Designing a minibinder against a prevent-host-death family protein

How can a small protein cover a surface that is both oily and acidic? This site on a prevent-host-death family protein from Pseudomonadota spans helices, loops and a short strand, mixing hydrophobic side chains with glutamates and aspartates. Nonpolar groups favor burial, while charges and backbone amides need new partners when they lose their water.

Target sequence: METFSIRDLRDRTGDLVRGAEAGELALVAKHGRPVFLALPFDETLVREGVLAALALKLFATDVVSLGKAARIARLSQEAFITLCGTHGVAVVRYGADELQKELEDMNGVPGR

Starting binder sequence: MKQSRKERLYNFKLLIKVIVKENDAKNEKQLVKAFKKFAKTAANKGYMEKLTEKLIKKIKKEQ

Co-folded model of the target and the binder:
Amino acid sequence: METFSIRDLRDRTGDLVRGAEAGELALVAKHGRPVFLALPFDETLVREGVLAALALKLFATDVVSLGKAARIARLSQEAFITLCGTHGVAVVRYGADELQKELEDMNGVPGR
Amino acid sequence: MKQSRKERLYNFKLLIKVIVKENDAKNEKQLVKAFKKFAKTAANKGYMEKLTEKLIKKIKKEQ
């Protein structure tokens, strides 16, 4: 999630709009303090409504945990996982190195 | 910010529970099939298939 200053709203409007067109949530801050979120008006919002769309985007960008995202969406954690599947949002996320280390740990070999 | 190892384990346990429930998986073969179906919804989709295979092998060794 990218953070925009009040000045950025004037000077970087194109970046904000391009991010929203790409489905990216933006945070607008004043003097480093959050003021509002720019939520993309996309297929997710139209299909699921604002709370679920917001929760999916916050969860997808690691802003909130699974439990917090489910609470924002007004769903059980299990229902939220199903919603993630519908929208192609990964519930378990690894970097390439992290997955390899976890696979090695399962075999009893310390990470390399 | 990426998920911690503790968060990934927690989320993975819930994901398995959802997969088992939604696919009525009652044995290892059904679980593998169900997990492959959900692989595209998990992080690093190819890596989820590898993780599934390793978990199945570990379960077999513990029997």
């Amino acid at each position: 999630m990218e953070t925009f200053s009040i000045r950025d709203l004037r000077d970087r409007t194109g970046d904000l709009v391009r991010g929203a067109e790409a489905g990216e949530l933006a945070l607008v801050a004043k003097h480093g303090r959050p003021v509002f979120l720019a939520l993309p008006f996309d297929e997710t919002l139209v299909r699921e409504g604002v709370l679920a769309a917001l929760a999916l985007k916050l969860f997808a960008t690691d802003v909130v945990s699974l439990g917090k995202a489910a609470r924002i969406a007004r769903l059980s954690q299990e229902a939220f996982i199903t919603l993630c599947g519908t929208h192609g949002v990964a519930v378990v996320r690894y970097g390439a190195d992290e997955l390899q280390k976890e696979l090695e740990d399962m075999n009893g070999v310390p990470g390399r | 910010m990426k998920q911690s190892r503790k968060e990934r384990l927690y989320n993975f346990k819930l994901l398995i529970k959802v997969i088992v429930k939604e696919n009525d998986a009652k044995n290892e073969k059904q679980l593998v099939k169900a997990f492959k179906k959900f692989a595209k919804t998990a992080a690093n989709k190819g890596y989820m298939e590898k993780l599934t295979e390793k978990l199945i092998k570990k379960i077999k060794k513990e029997q």

All structures here are computer models, and every effect on binding is a prediction drawn from them, with nothing measured. Each trial mutates the binder and is compared with the baseline, the best design so far. Mutations are carried forward only when they improve on it.

1. What does Gln3Lys do in the binder's opening loop? It is predicted to be tolerated, without benefit. Gln3 rests against target Arg93 and hydrogen-bonds to the backbone of target Val91 and Arg93. Lysine bonds to the backbone of target Val64 instead, and the binder shifts. New packing, including binder Phe12 against target Tyr94, may offset the lost contacts. The starting design remains the baseline.

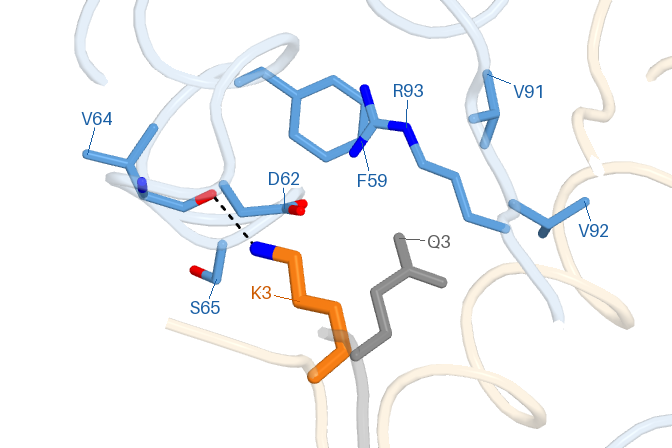
Gln3Lys is shown with the old side chain in gray, the new in orange, and target residues, including Val64, Val91 and Arg93, in blue. Each close-up shows one of several predicted models, with close polar atoms joined by dashes; the text goes by what most predictions agree on, which may be fewer bonds.

2. How do Met1Asn, Arg8Tyr, Ala43Met and Asn44Gln fare together? They are predicted to impair binding. Arg8, in the binder's first helix, lies against target Val92 and Tyr94 and forms a salt bridge with target Glu98. Tyrosine cannot supply that charge, but the variant has no reliable placement, and the loop mutations may share the blame.

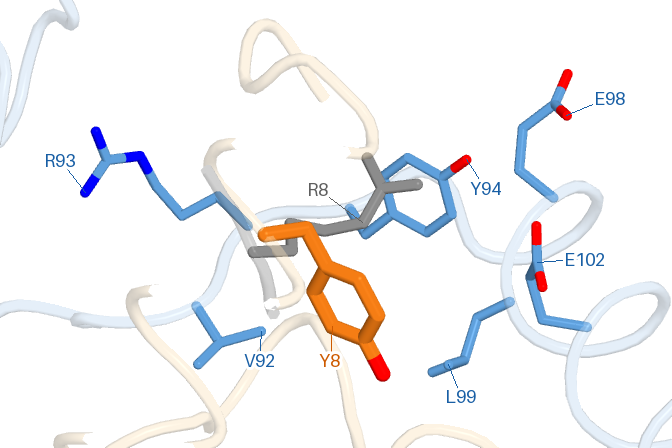
Arg8Tyr is shown with target Val92, Tyr94 and Glu98.

3. What follows from Glu7Asp, Arg8Asn, Glu22Ser and Tyr47Ile? The predicted effect is strongly negative. Asparagine is shorter than binder Arg8 and uncharged, while serine may fall short of target Thr82, to which binder Glu22 hydrogen-bonds. These are inferences from the old contacts, since the new arrangement is uncertain.

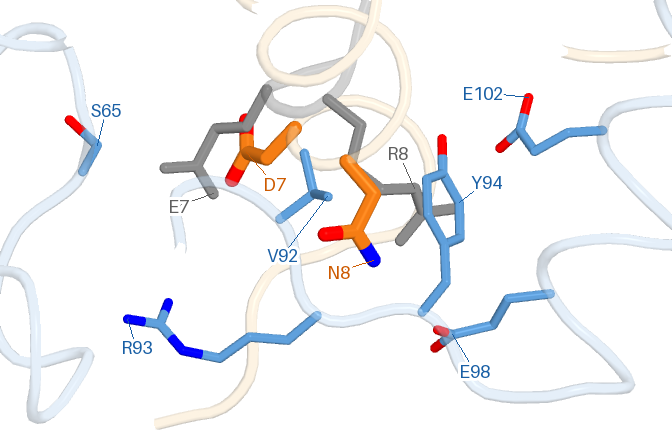
Arg8Asn and Glu7Asp appear with target Ser65, Tyr94 and Glu98.

4. What about Arg5Lys, early in the first helix? It is computed to be neutral and is not kept. Arginine forms salt bridges with target Glu102 and Asp105, whereas the shorter lysine only grazes Asp105. These pairings may add little, as often happens where water competes for charged groups.

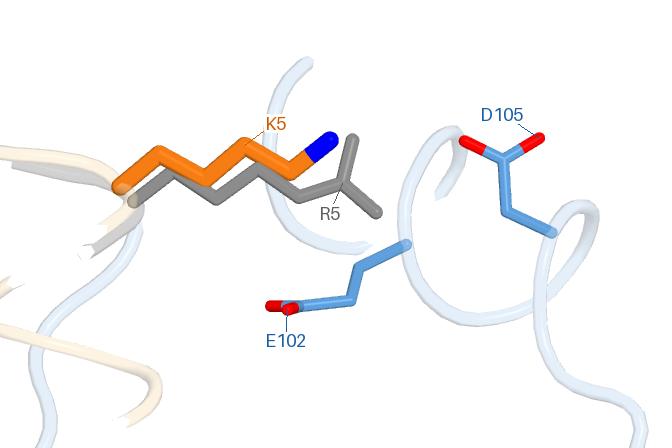
Arg5Lys is drawn with target Glu102 and Asp105.

5. How does the design respond to Arg8Glu, Leu14Gln, Glu22Asp and Lys54Asn? The set is predicted to weaken binding greatly. Glutamate at binder position 8 would face target Glu98 with a like charge, and asparagine offers less reach than binder Lys54 toward target Met106 and Asn107. Repulsion is plausible, though no trustworthy complex emerges to support it.

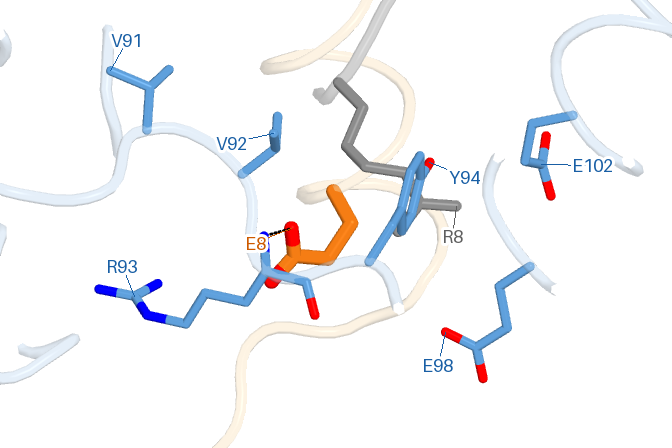
Arg8Glu is shown with target Tyr94, Glu98 and Glu102.

6. What does Tyr47Phe do in the third helix? It is predicted to leave binding about unchanged, so tyrosine stays. Without its hydroxyl, the ring still meets target Leu99 and also reaches target Val92 and Tyr94. That gain may be cancelled as binder Lys54 loses its hydrogen bond to target Asn107 and binder Leu55 stops packing against target Met106.

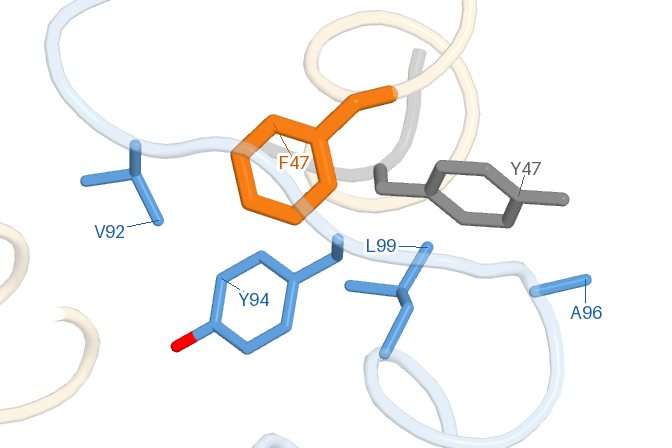
Tyr47Phe appears with target Val92, Tyr94 and Leu99.

7. What happens with Phe12Pro in the first helix? It is predicted to be severely damaging. Phenylalanine covers target Val92, while the proline variant cannot be placed with confidence. Proline removes the aromatic ring and lacks the amide hydrogen a helix relies on, so lost packing, a distorted helix or both could be responsible.

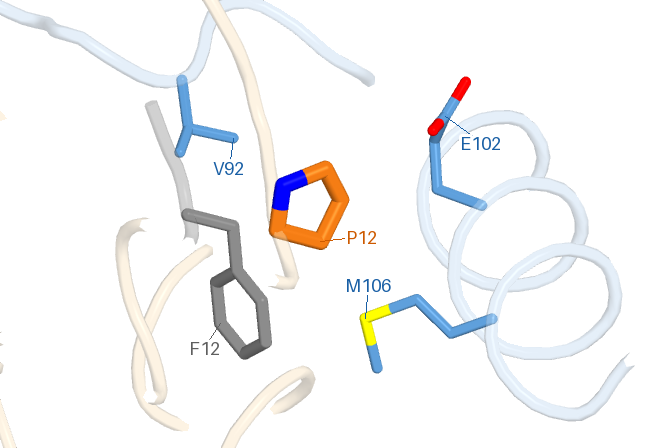
Phe12Pro is drawn with target Val92, Glu102 and Met106.

8. What comes of Gln3Lys, Arg8His, Asn44Ala and Leu51Gln? The combination is computed to be highly unfavorable, and its geometry is unresolved. Histidine, mostly uncharged, is an unlikely substitute for binder Arg8 beside target Glu98. Glutamine puts a polar group where binder Leu51 meets target Leu103 and Met106. Gln3Lys is neutral alone, which points toward the other mutations or their combination.

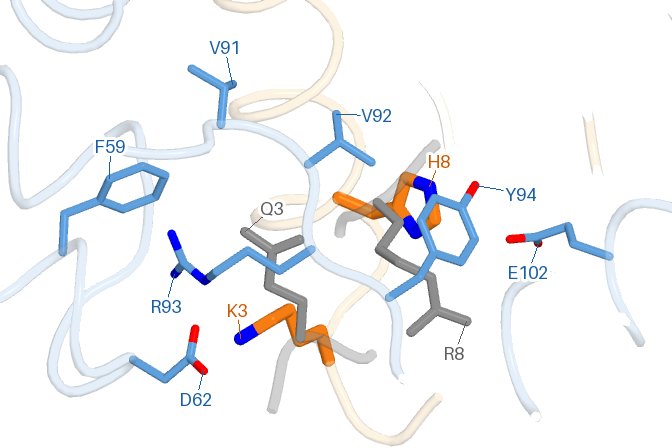
Arg8His and Gln3Lys are overlaid on the baseline's pose, with target Val91, Arg93 and Tyr94.

9. How do Glu7Tyr, Leu15Glu, Ala43Lys and Leu55Phe affect the design? They are predicted to impair binding sharply. Leu15, in the binder's first helix, lightly touches target Ile81 and Val92, and a charge could be costly among such nonpolar neighbors. With several mutations and no dependable model of the complex, the cause stays open.

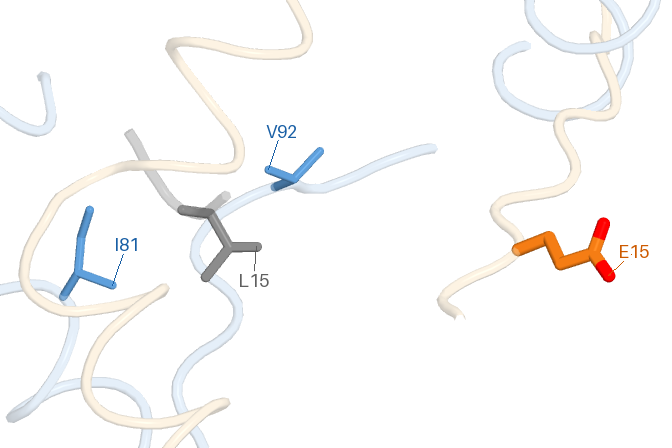
Leu15Glu is overlaid on the baseline's pose, with target Ile81 and Val92.

10. What is the effect of Tyr47Gln? It is predicted to be tolerated, leaving the baseline as it is. Glutamine keeps the contact with target Leu99, adds target Leu103 and hydrogen-bonds to target Gln100 as the binder shifts. This position apparently does not require an aromatic ring.

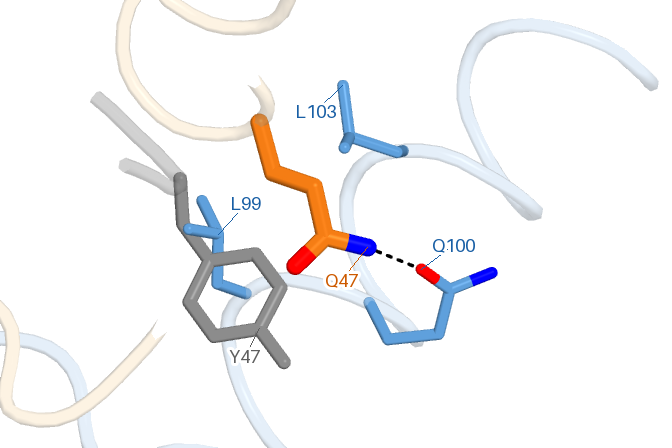
Tyr47Gln is shown with target Leu99, Gln100 and Leu103, the old binder overlaid on the new pose.

11. Where do Gln3Ile, Arg5Ser, Lys17Val and Lys54Ala lead? The predicted effect is negative and large, with no clear binding arrangement. The set removes the charges that pair binder Arg5 with target Glu102 and Asp105, and binder Lys17 with target Glu78, along with the hydrogen-bonding side chains at binder positions 3 and 54. Losing so much positive charge probably suits this acidic surface poorly.

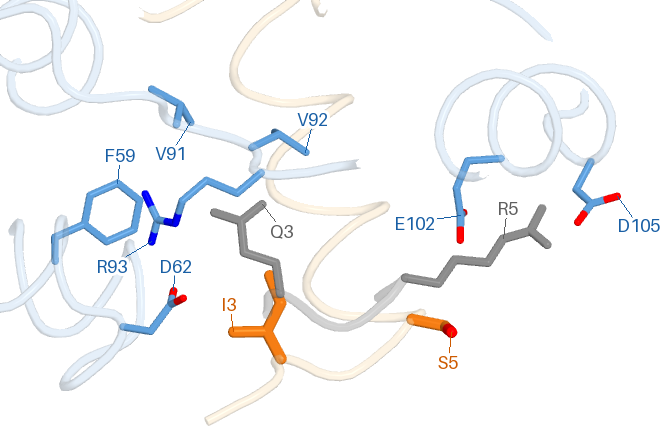
Gln3Ile and Arg5Ser appear with target Arg93, Glu102 and Asp105.

12. What about Lys2Val, Arg8Lys, Leu14Arg and Leu15Met? Together they are predicted to weaken binding. In a shifted pose, binder Lys8 keeps the salt bridge to target Glu98, Arg14 trades packing against target Gln77 for a salt bridge with target Glu78, and Met15 settles against target Ile81 and Val91. Binder Gln3 loses its packing against target Arg93, but these mostly reasonable contacts do not explain the decline.

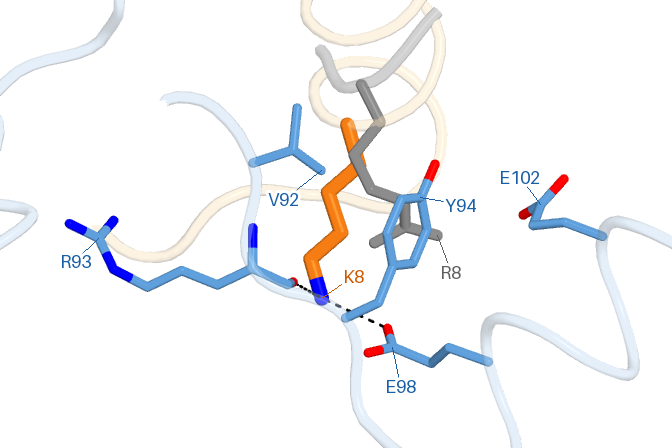
Arg8Lys is drawn with target Val92, Arg93, Tyr94 and Glu98.

13. How do Leu15Arg, Lys17Gln, Ala42Gly and Tyr47Leu fare? They are computed to be very unfavorable. Arginine brings a bulky charged group to a position near target Ile81 and Val92, glutamine cannot form the salt bridge to target Glu78, and glycine may loosen a binder loop. Any could contribute, and the variant's position on the target is uncertain.

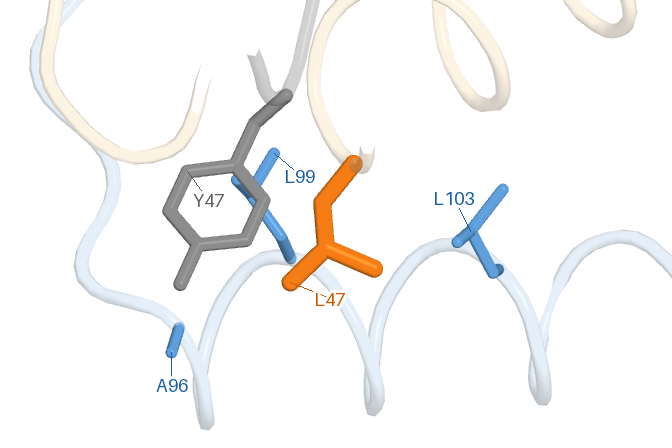
Tyr47Leu is shown with target Ala96, Leu99 and Leu103.

14. What does Leu15Ser do alone? It is predicted to be highly damaging, and no convincing complex results. Leucine only brushes target Ile81 and Val92, so direct contact hardly explains so large a loss. Its nonpolar bulk may support the binder's fold beneath the interface, which would also fit the glutamate and arginine variants and the milder decline of the set containing methionine.

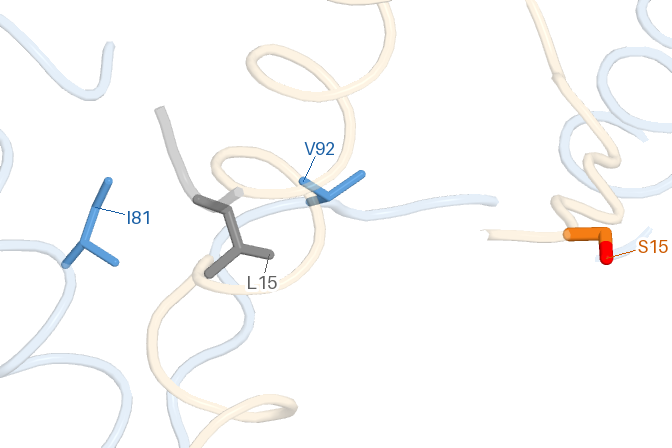
Leu15Ser is overlaid on the baseline's pose, with target Ile81 and Val92.

15. What follows from Glu7Ile in the first helix? It is predicted to impair binding. Glutamate just reaches target Ser65, and isoleucine finds no lasting partner. The effect may be indirect: the binder shifts, its Arg8 leaves target Val92, and its Asn11 loses a hydrogen bond to the backbone of target Val91. Binder Phe38 gains contacts with target Ile81, Gly85 and Val91, yet the starting design remains the baseline.

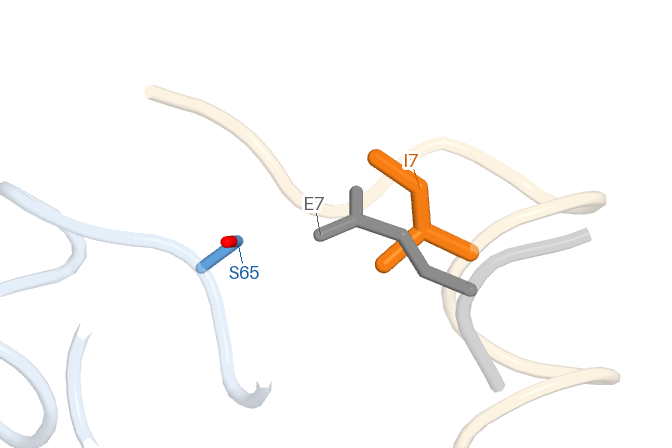
Glu7Ile appears with target Ser65.

16. What happens with Lys45Asp in the third helix? It is predicted to improve binding and enters the baseline. Neither residue makes steady contact with the target. Elsewhere, binder Leu14 and Phe38 gain packing against target Ile81, and Phe38 against target Gly85, but such gains also occur in trials without improvement. Aspartate may stabilize the start of the helix, though the contacts do not establish a cause.

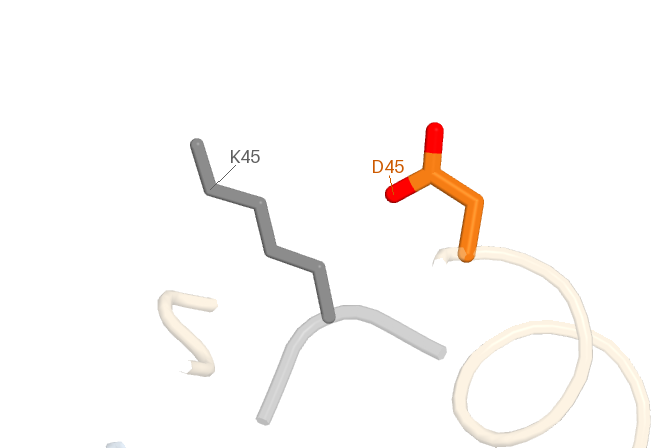
Lys45Asp is shown with the old binder overlaid on the new pose and no target residue near enough to draw.

17. How does Leu55Trp, farther along that helix, compare with the new baseline? It is computed to be neutral and is not retained. Both side chains lie against target Met106, and binder Leu15 gains contact with target Val91. The large ring finds no additional partner, suggesting that extra bulk offers little here.

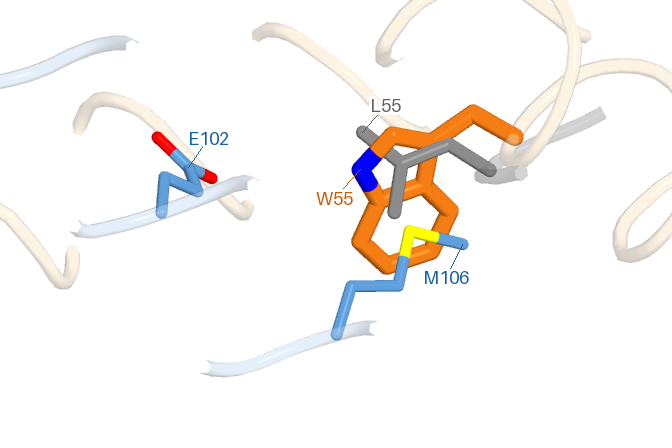
Leu55Trp is drawn with target Glu102 and Met106.

18. What comes of Lys2Glu, Tyr10His, Ala39Lys and Leu51Met? The predicted effect is negative, so the baseline stands. Reversing the charge of binder Lys2 removes its salt bridge to target Glu98, and histidine only skims target Gln77, where tyrosine packs and hydrogen-bonds. Binder Lys39 finds no steady partner. In the shifted pose, Met51 keeps target Leu99 and gains target Leu103 but loses target Tyr94, Glu102 and Met106. These losses may add up.

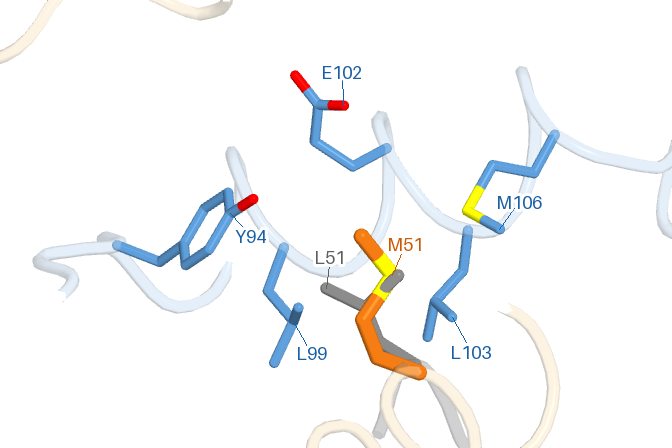
Leu51Met appears with target Tyr94, Leu99, Leu103 and Met106.

19. How does the design respond to Met1Ser, Ala39Val, Lys40Ala and Lys54Arg? They are predicted to strengthen binding greatly, and all are kept. In the binder's strand, Val39 packs against target Tyr94, whereas alanine only grazes target Ala90 and Val92. Ala40 preserves the backbone hydrogen bonds to target Val92 and Tyr94. Arg54 retains target Met106 and Asn107 but not Leu103, and Ser1 loses the backbone bond to target Asp62. Binder Lys21 gains a salt bridge to target Glu78, while those from binder Lys2 to target Glu98 and binder Arg5 to target Glu102 disappear. Valine's branched side chain suits strands and offers a plausible explanation, but no mutation here is tested alone.

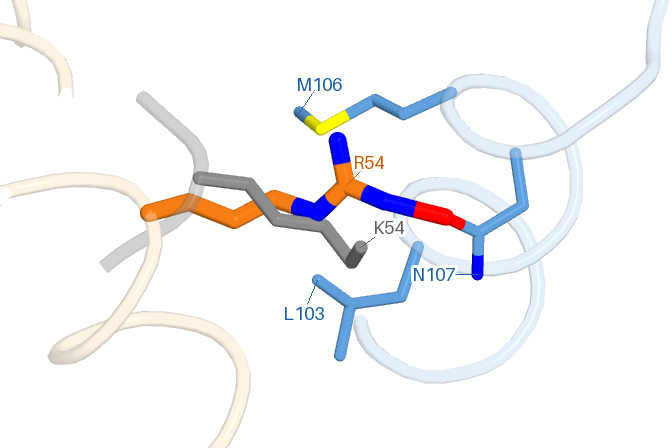
Lys54Arg is shown with target Leu103, Met106 and Asn107.

The best design carries Met1Ser, Ala39Val, Lys40Ala, Lys45Asp and Lys54Arg. Its interface is modelled with confidence, and it is predicted to bind far better than the starting design.

Final binder sequence: SKQSRKERLYNFKLLIKVIVKENDAKNEKQLVKAFKKFVATAANDGYMEKLTERLIKKIKKEQ

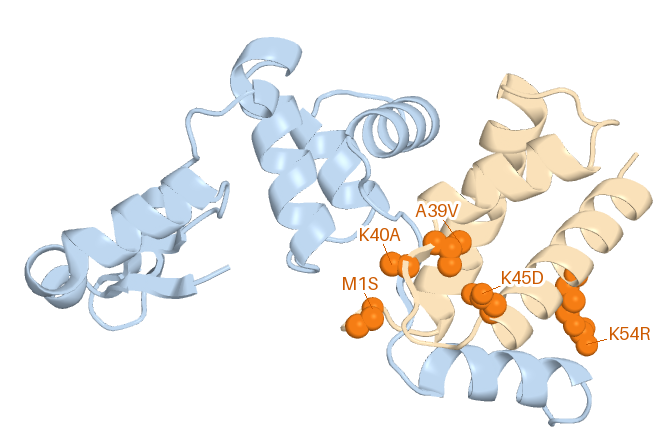
The whole final complex shows the target in pale blue, the binder in pale orange and the side chains that differ from the start as orange spheres.

The predictions favor a binder that pairs with the target's short strand and covers the nonpolar surface around it. Binder Phe38 and Ala40 supply backbone hydrogen bonds along target Val91, Val92 and Tyr94, with the polar side chains of binder Gln3 and Asn11 bonding to the same stretch. Hydrophobic side chains suit binder positions 12, 18, 38 and 39, facing target Ile81, Val91, Val92 and Tyr94. Binder Tyr47, Leu51 and Arg54 cover target Leu99, Leu103 and Met106, and position 47 also accepts phenylalanine or glutamine.

Around this center, the models favor long, positive side chains: binder Arg8 toward target Glu98 and Glu102, Arg5 toward target Asp105, and Lys21 toward target Glu78. Every set that replaces Arg8 is predicted to weaken binding, although none isolates it. The clearest things to avoid in the binder are proline at position 12, serine in place of the hydrophobic Leu15 and, less severely, isoleucine at position 7. The combined trials also argue against a charge at position 15 and against removing several positive charges at once.